The target was a DUF4286 family protein from Bacteroidales.

Target sequence: MAEKLVLNTSFHVDKSVEQEFLRWLGEDFLAGLKADGCPFEVEAVSRLLMTVEEGLASYAVRVAAPSLNLDEAVARWETYLSGERLGAMQQHLGNRMLFFTTPMEDIEL

Starting nanobody, numbered sequentially along the chain: QVQLVESGGGLVQVGGSLRLSCVVSGSVLYVHNLGWYRQAPGKRREMVADIMFAGGTIYAGSVKGRFTISRDNAKKTSYLQMNNVKPEDTGVYYCRLVNPNIYWGQGTQVTVSS

This is the structural model for those sequences.
Amino acid sequence: MAEKLVLNTSFHVDKSVEQEFLRWLGEDFLAGLKADGCPFEVEAVSRLLMTVEEGLASYAVRVAAPSLNLDEAVARWETYLSGERLGAMQQHLGNRMLFFTTPMEDIEL
Amino acid sequence: QVQLVESGGGLVQVGGSLRLSCVVSGSVLYVHNLGWYRQAPGKRREMVADIMFAGGTIYAGSVKGRFTISRDNAKKTSYLQMNNVKPEDTGVYYCRLVNPNIYWGQGTQVTVSS
């Protein structure tokens, strides 16, 4: 039974900055995974079709960590999240971009 | 119902220190990212610090090196240690939880005086 560790990061962004966020997400944050040698593979980027709160758009970024166990994956991912790419965007957007990460395991039924 | 209650605000002299606490209460199984934000009169609420579940942290450039965020997962509590405070640190400090809903505390006033 092969179980796959996945980290799902949810972003809640103010709709007024949604397009700027999406450009940054693709062109800087996710592109940076390869450029920075991060051992994560992007599996999906999804927009949530139900709102968390009026005026927000929400996105789920799903990455796999096939070479890491849970503790290693969470620590390495949080290191990436604490880096300059996300830090600069969060400084720029303030409370207009919020996020959190949920570790998951894909299972076969 | 989830509630965030800040404490520890007050008057502090320039160069001094203050420690803020935020306790999360209510029916919350898991406390994800906890953050501290601040708002001065006439300004937008701005990020100060954020701490992730496993302890990863993000700081605004204006507070890096002076403020330290920490958490106690067992107590569902976030702390903001404010050292070497400056007049520009004056404002209302808000605790924030993202999980997956967004919760804010009511705020605690910090006033830095000379």

All structures and effects described here were judged by computational prediction, and nothing was measured in a laboratory.

The first variant combined F53Y and G56A in CDR2 of the starting nanobody. F53 had only grazed target E78, while the G56 backbone hydrogen-bonded to it. The variant was favored by the calculation and became the parent. Both new residues made backbone hydrogen bonds to E78, and A56 also packed against it, although binder T57 lost its bond to target S82. A closer fit around the glutamate probably helped.

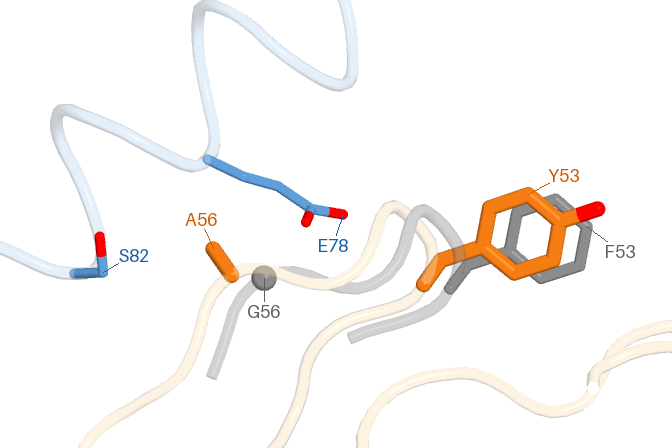
F53Y and G56A near target E78 and S82, with old side chains in gray, new ones in orange and target residues in blue. The close-ups each come from a single predicted structure, whose polar contacts are dashed; the text counts only contacts that most of the models share.

D50E in CDR2 was paired with V98T in CDR3. D50 had hydrogen-bonded to target Q90, and V98 had packed on target L98 and F100. The pair was predicted to be deleterious and was dropped. T98 retained only F100, while E50 lost Q90 and merely brushed target F99, perhaps because the longer acid no longer fitted.

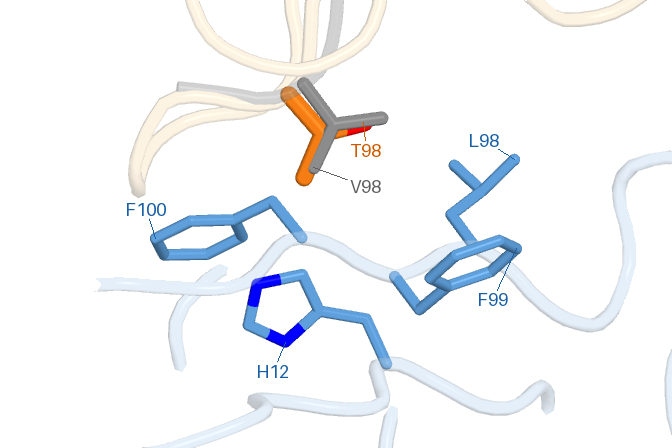
V98T with target H12, L98, F99 and F100.

V98T was then combined with H32P in CDR1, where the histidine had packed on target F100 and hydrogen-bonded to the target T101 backbone. This variant came out ahead in the prediction, and both replacements were kept. P32 and T98 each packed on F100, and binder Y30 took over the bond to T101. Proline may have stiffened CDR1 usefully, though its effect was not isolated. The result also pointed to D50E as the likelier liability in the preceding variant.

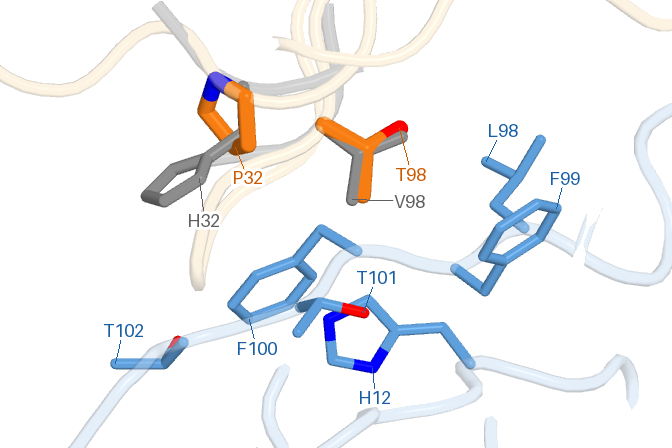
H32P and V98T with target H12, L98, F99, F100 and T101.

N99D altered a CDR3 residue in marginal contact with target H12 and F100. The calculation disfavored it, so N99 stayed. D99 only skimmed F100, and the contacts of binder N33 with target F100 and binder D50 with target Q90 disappeared. A negative charge may have been poorly suited to this aromatic surface.

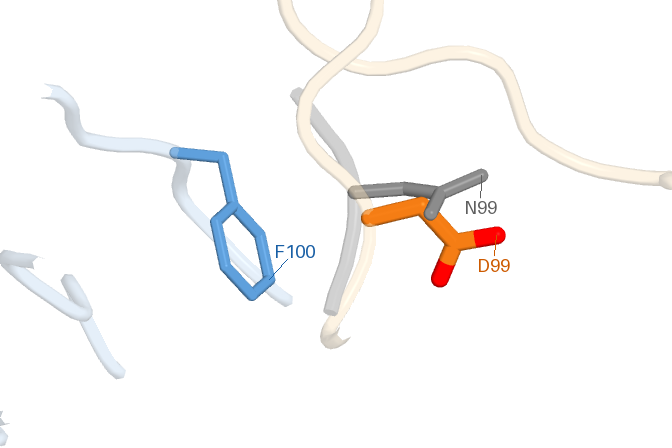
N99D beside target F100.

P32N replaced the proline resting on target F100. It was predicted to be neutral and was not adopted. N32 kept that packing and bonded to the target T101 backbone, while binder Y30 ceased to do so. One hydrogen bond had apparently been traded for another.

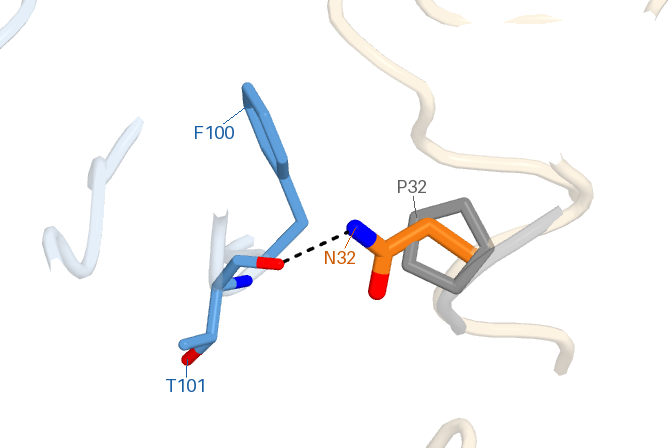
P32N with target F100 and T101.

The next variant carried L29D in CDR1 and N101Y in CDR3. L29 had no persistent target contact, and N101 lay at the fringe of target V52. It was a better predicted binder and became the parent. D29 remained clear of the target, Y101 still only grazed V52, and binder D50 lost its bond to target Q90, so the contacts did not explain the gain.

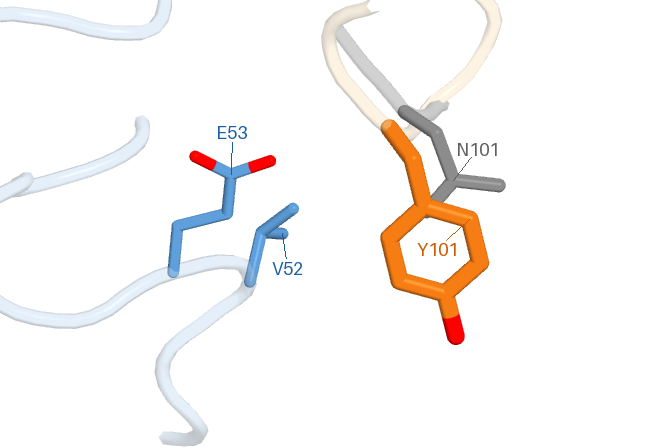
N101Y near target V52 and E53.

I102T changed a CDR3 residue that had packed on target H12, E53 and L98. The replacement was predicted to be beneficial and was carried forward. T102 still packed on L98 and hydrogen-bonded to E53 through both backbone and side chain. Elsewhere, binder M47 and A60 gained target Q91 and binder D50 regained target Q90, while binder I58 lost target F99. Threonine likely suited this mixed site by offering a hydroxyl to the acid and a methyl group to the leucine.

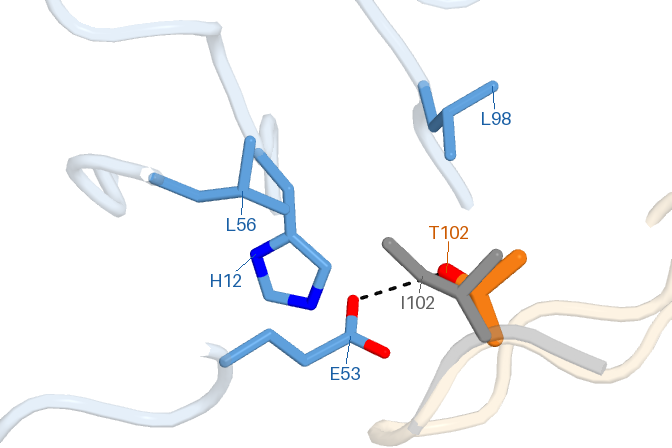
I102T with target H12, E53, L56 and L98.

R96D reversed the charge of a CDR3 arginine that had packed on target L98 and hydrogen-bonded to the target F99 backbone. The variant fell behind in the prediction and was discarded. D96 scarcely reached L98 and made no bond to F99, although binder Y37 gained packing on target G94. Aspartate was probably too short, and its side chain could not donate a hydrogen bond.

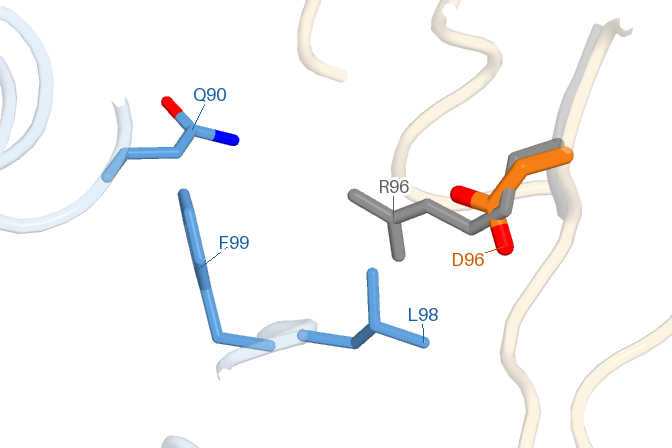
R96D with target Q90, L98 and F99.

M52Y in CDR2 was tested with P100M in CDR3. M52 had packed on target E78, L81, S82 and F99, and the P100 backbone had bonded to target H12. The result was a much poorer predicted binder, and the parent was retained. Y52 kept all these partners, but M100 lost the H12 bond, and binder A60 and G61 lost target Q91. A bulky ring at 52 or a looser CDR3 could each have shifted the fit.

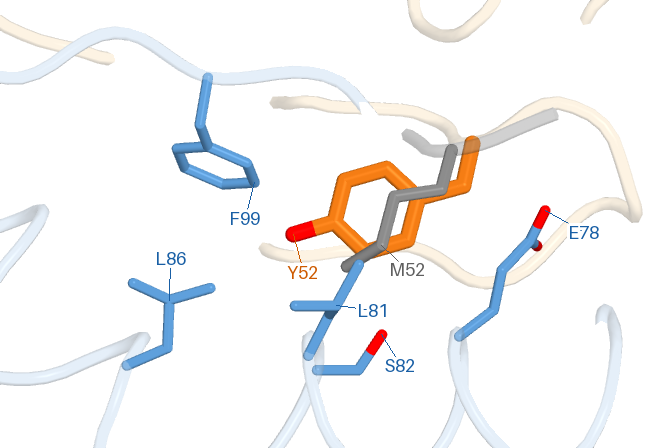
M52Y with target E78, L81, S82, L86 and F99.

N33Y in CDR1 was combined with A54P in CDR2. N33 had lightly touched target F99 and F100, while A54 had packed on target A75 and bonded through its backbone to target E78. The calculation strongly disfavored the pair, which was dropped. No reliable binding arrangement emerged, so new contacts could not be assigned. Proline lacks the backbone NH that probably bonded to E78, but crowding by Y33 was also possible.

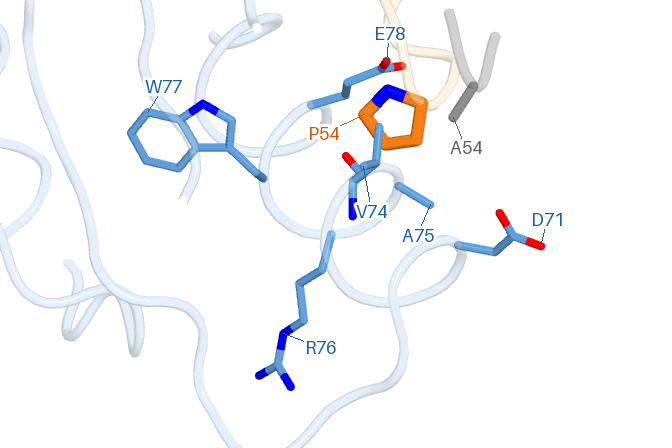
A54P, laid onto the parent's pose, near target D71, V74, A75 and E78.

Y30Q in CDR1 was paired with G55A in CDR2. Y30 had bonded to the target T101 backbone and packed on target P103, and the G55 backbone had bonded to target E78. This variant came out far behind in the prediction and was set aside. Q30 made no lasting target contact, A55 only brushed E78, and the neighboring binder A54 lost target A75. Both loops appeared to have loosened their hold.

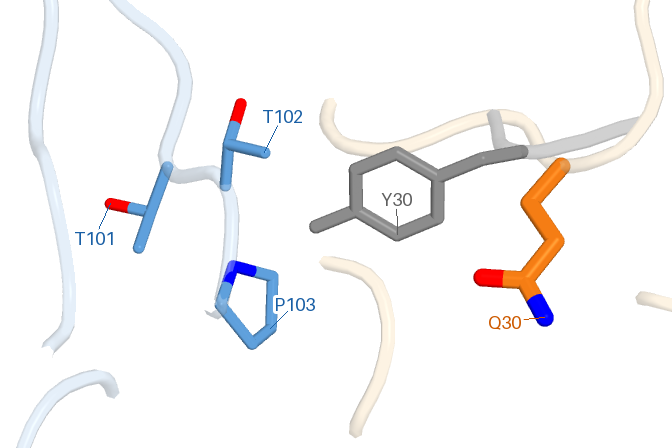
Y30Q with target T101, T102 and P103.

N99G and T102V both lay in CDR3, where N99 had packed on target F100 and T102 had engaged target E53 and L98. They were predicted to be strongly deleterious and were not kept. G99 gained a backbone bond to target H12, and V102 still packed on L98, but the bonds to E53 vanished. Valine resembles threonine in shape, so the missing hydroxyl was a plausible cause, as was added flexibility from glycine.

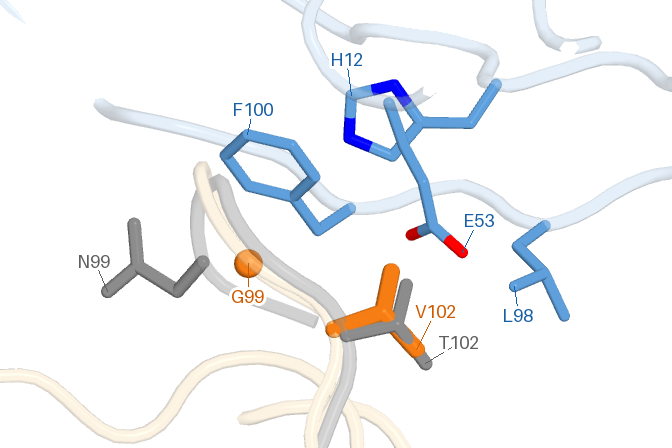
N99G and T102V with target H12, E53, L98 and F100.

Y30E and G55N returned to the tyrosine at target T101 and P103 and the glycine at target E78. The variant was a far poorer predicted binder, leaving the parent unchanged. E30 had no stable target contact, and N55 lost the backbone bond to E78. As with alanine, a side chain at 55 may have distorted the turn, although position 30 had again changed alongside it.

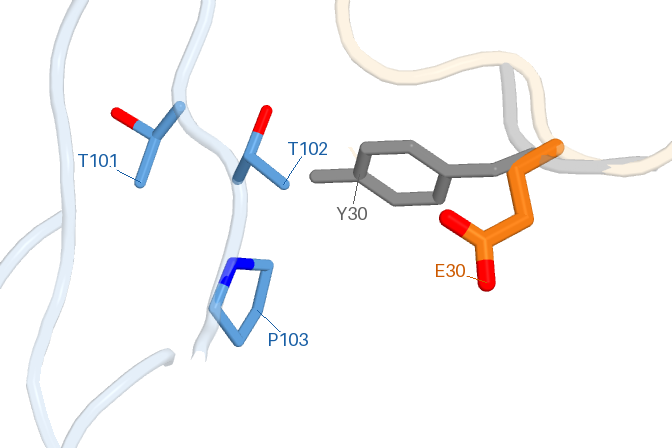
Y30E with target T101, T102 and P103.

A54E was combined with T102A. A54 had contacted target A75 and E78, and T102 had contacted target E53 and L98. The combination was heavily disfavored by the calculation and was dropped. E54 kept the alanine's contacts and added target V74, but brought its negative charge close to target D71. A102 made only faint contact with E53. Charge repulsion and the loss of the threonine's interactions could both have contributed.

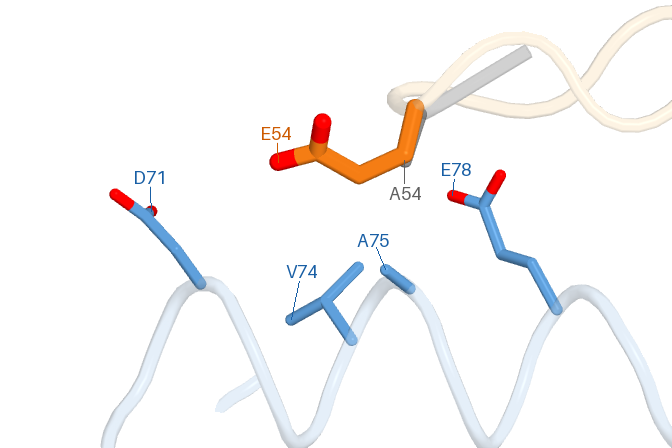
A54E with target D71, V74, A75 and E78.

Y30T alone replaced the tyrosine contacting target T101 and P103. It ended far behind the parent in the prediction and was not adopted. T30 made no sustained target contact, and binder contacts with target A75 and Q91 weakened too. A hydroxyl by itself seemed insufficient without the ring's reach and packing surface. Loss of Y30 could therefore have accounted for both earlier results at this position, leaving the role of G55 unresolved.

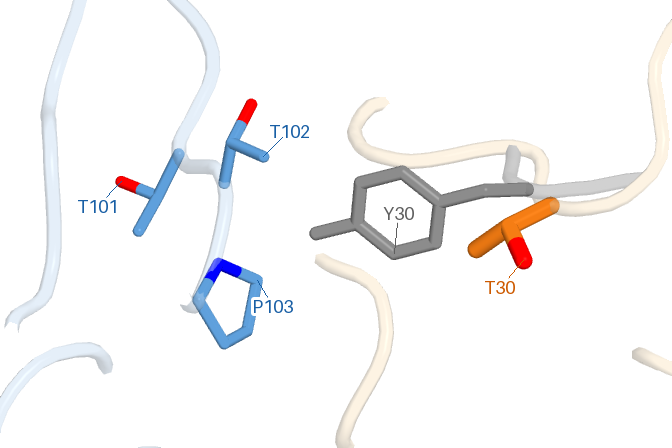
Y30T with target T101, T102 and P103.

T102L replaced the threonine that had bonded to target E53 and packed on target L98. On its own it was predicted to be highly deleterious, and T102 was retained. L102 packed on target H12 and V52 instead, losing both original partners. Together with the isoleucine, valine and alanine results, this suggested that nonpolar packing could not substitute for hydrogen bonding to E53.

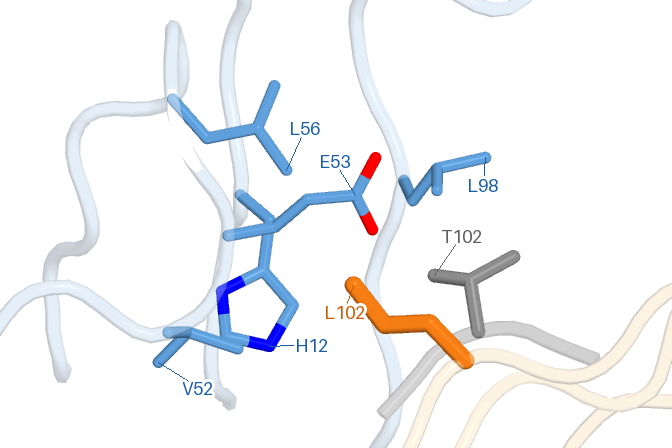
T102L with target H12, V52, E53, L56 and L98.

I58T in CDR2 was paired with N99K in CDR3. I58 had packed on target S82, and N99 on target F100. The calculation disfavored this variant by a wide margin, and it was discarded. T58 kept S82 and added a hydrogen bond to target Q90, but K99 hardly touched F100, and binder contacts with target A75 and Q91 were reduced. As with aspartate, charge at 99 may have been unsuitable, though an effect of I58T could not be excluded.

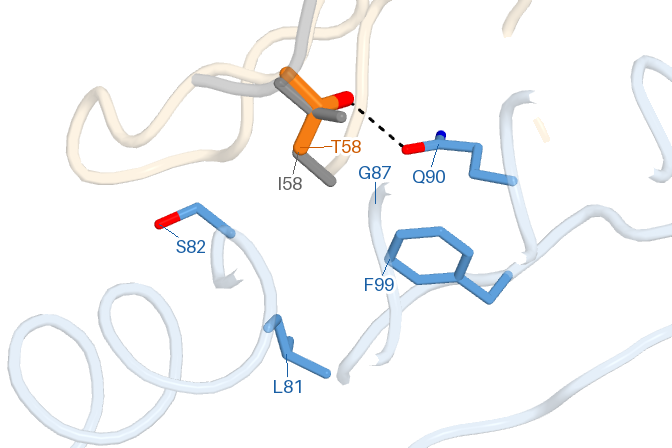
I58T with target L81, S82, G87, Q90 and F99.

The best design overall was the parent established by I102T, carrying L29D, H32P, F53Y, G56A, V98T, N101Y and I102T. It was a far better predicted binder than the starting nanobody, and its interface was modelled with confidence.

Final sequence: QVQLVESGGGLVQVGGSLRLSCVVSGSVDYVPNLGWYRQAPGKRREMVADIMYAGATIYAGSVKGRFTISRDNAKKTSYLQMNNVKPEDTGVYYCRLTNPYTYWGQGTQVTVSS

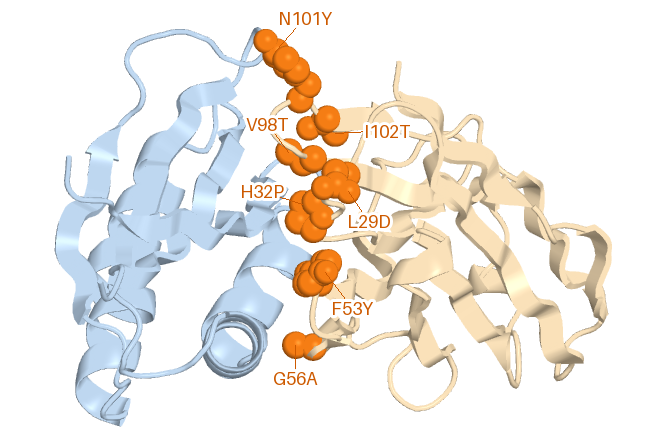
The final complex, with the target in pale blue, the binder in pale orange and side chains differing from the start as orange spheres.

Against this target, the predictions favored a CDR2 turn whose backbone at positions 53 to 56 hydrogen-bonded to target E78, with small residues at 54 to 56 and M52 packing on target L81 and F99. Along the target's strand surface, they favored tyrosine at binder position 30 to reach target T101 and P103, compact or uncharged residues at 32, 98 and 99 against target F100, and a long hydrogen-bond donor, arginine, at 96 for target L98 and F99. In CDR3, P100 held target H12 through its backbone, and position 102 was best served by threonine, bridging target E53 and L98. Binder M47, D50, A60 and G61 completed the interface at target Q90 and Q91.

The clearest changes to avoid were loss of the binder's Y30, a nonpolar residue at 102, and aspartate at 96 or 99. Glutamate at 50, proline or glutamate at 54, side chains at 55, bulky rings at 33 or 52, and loss of P100 also appeared in disfavored variants, but only alongside other replacements, so their individual costs remained uncertain.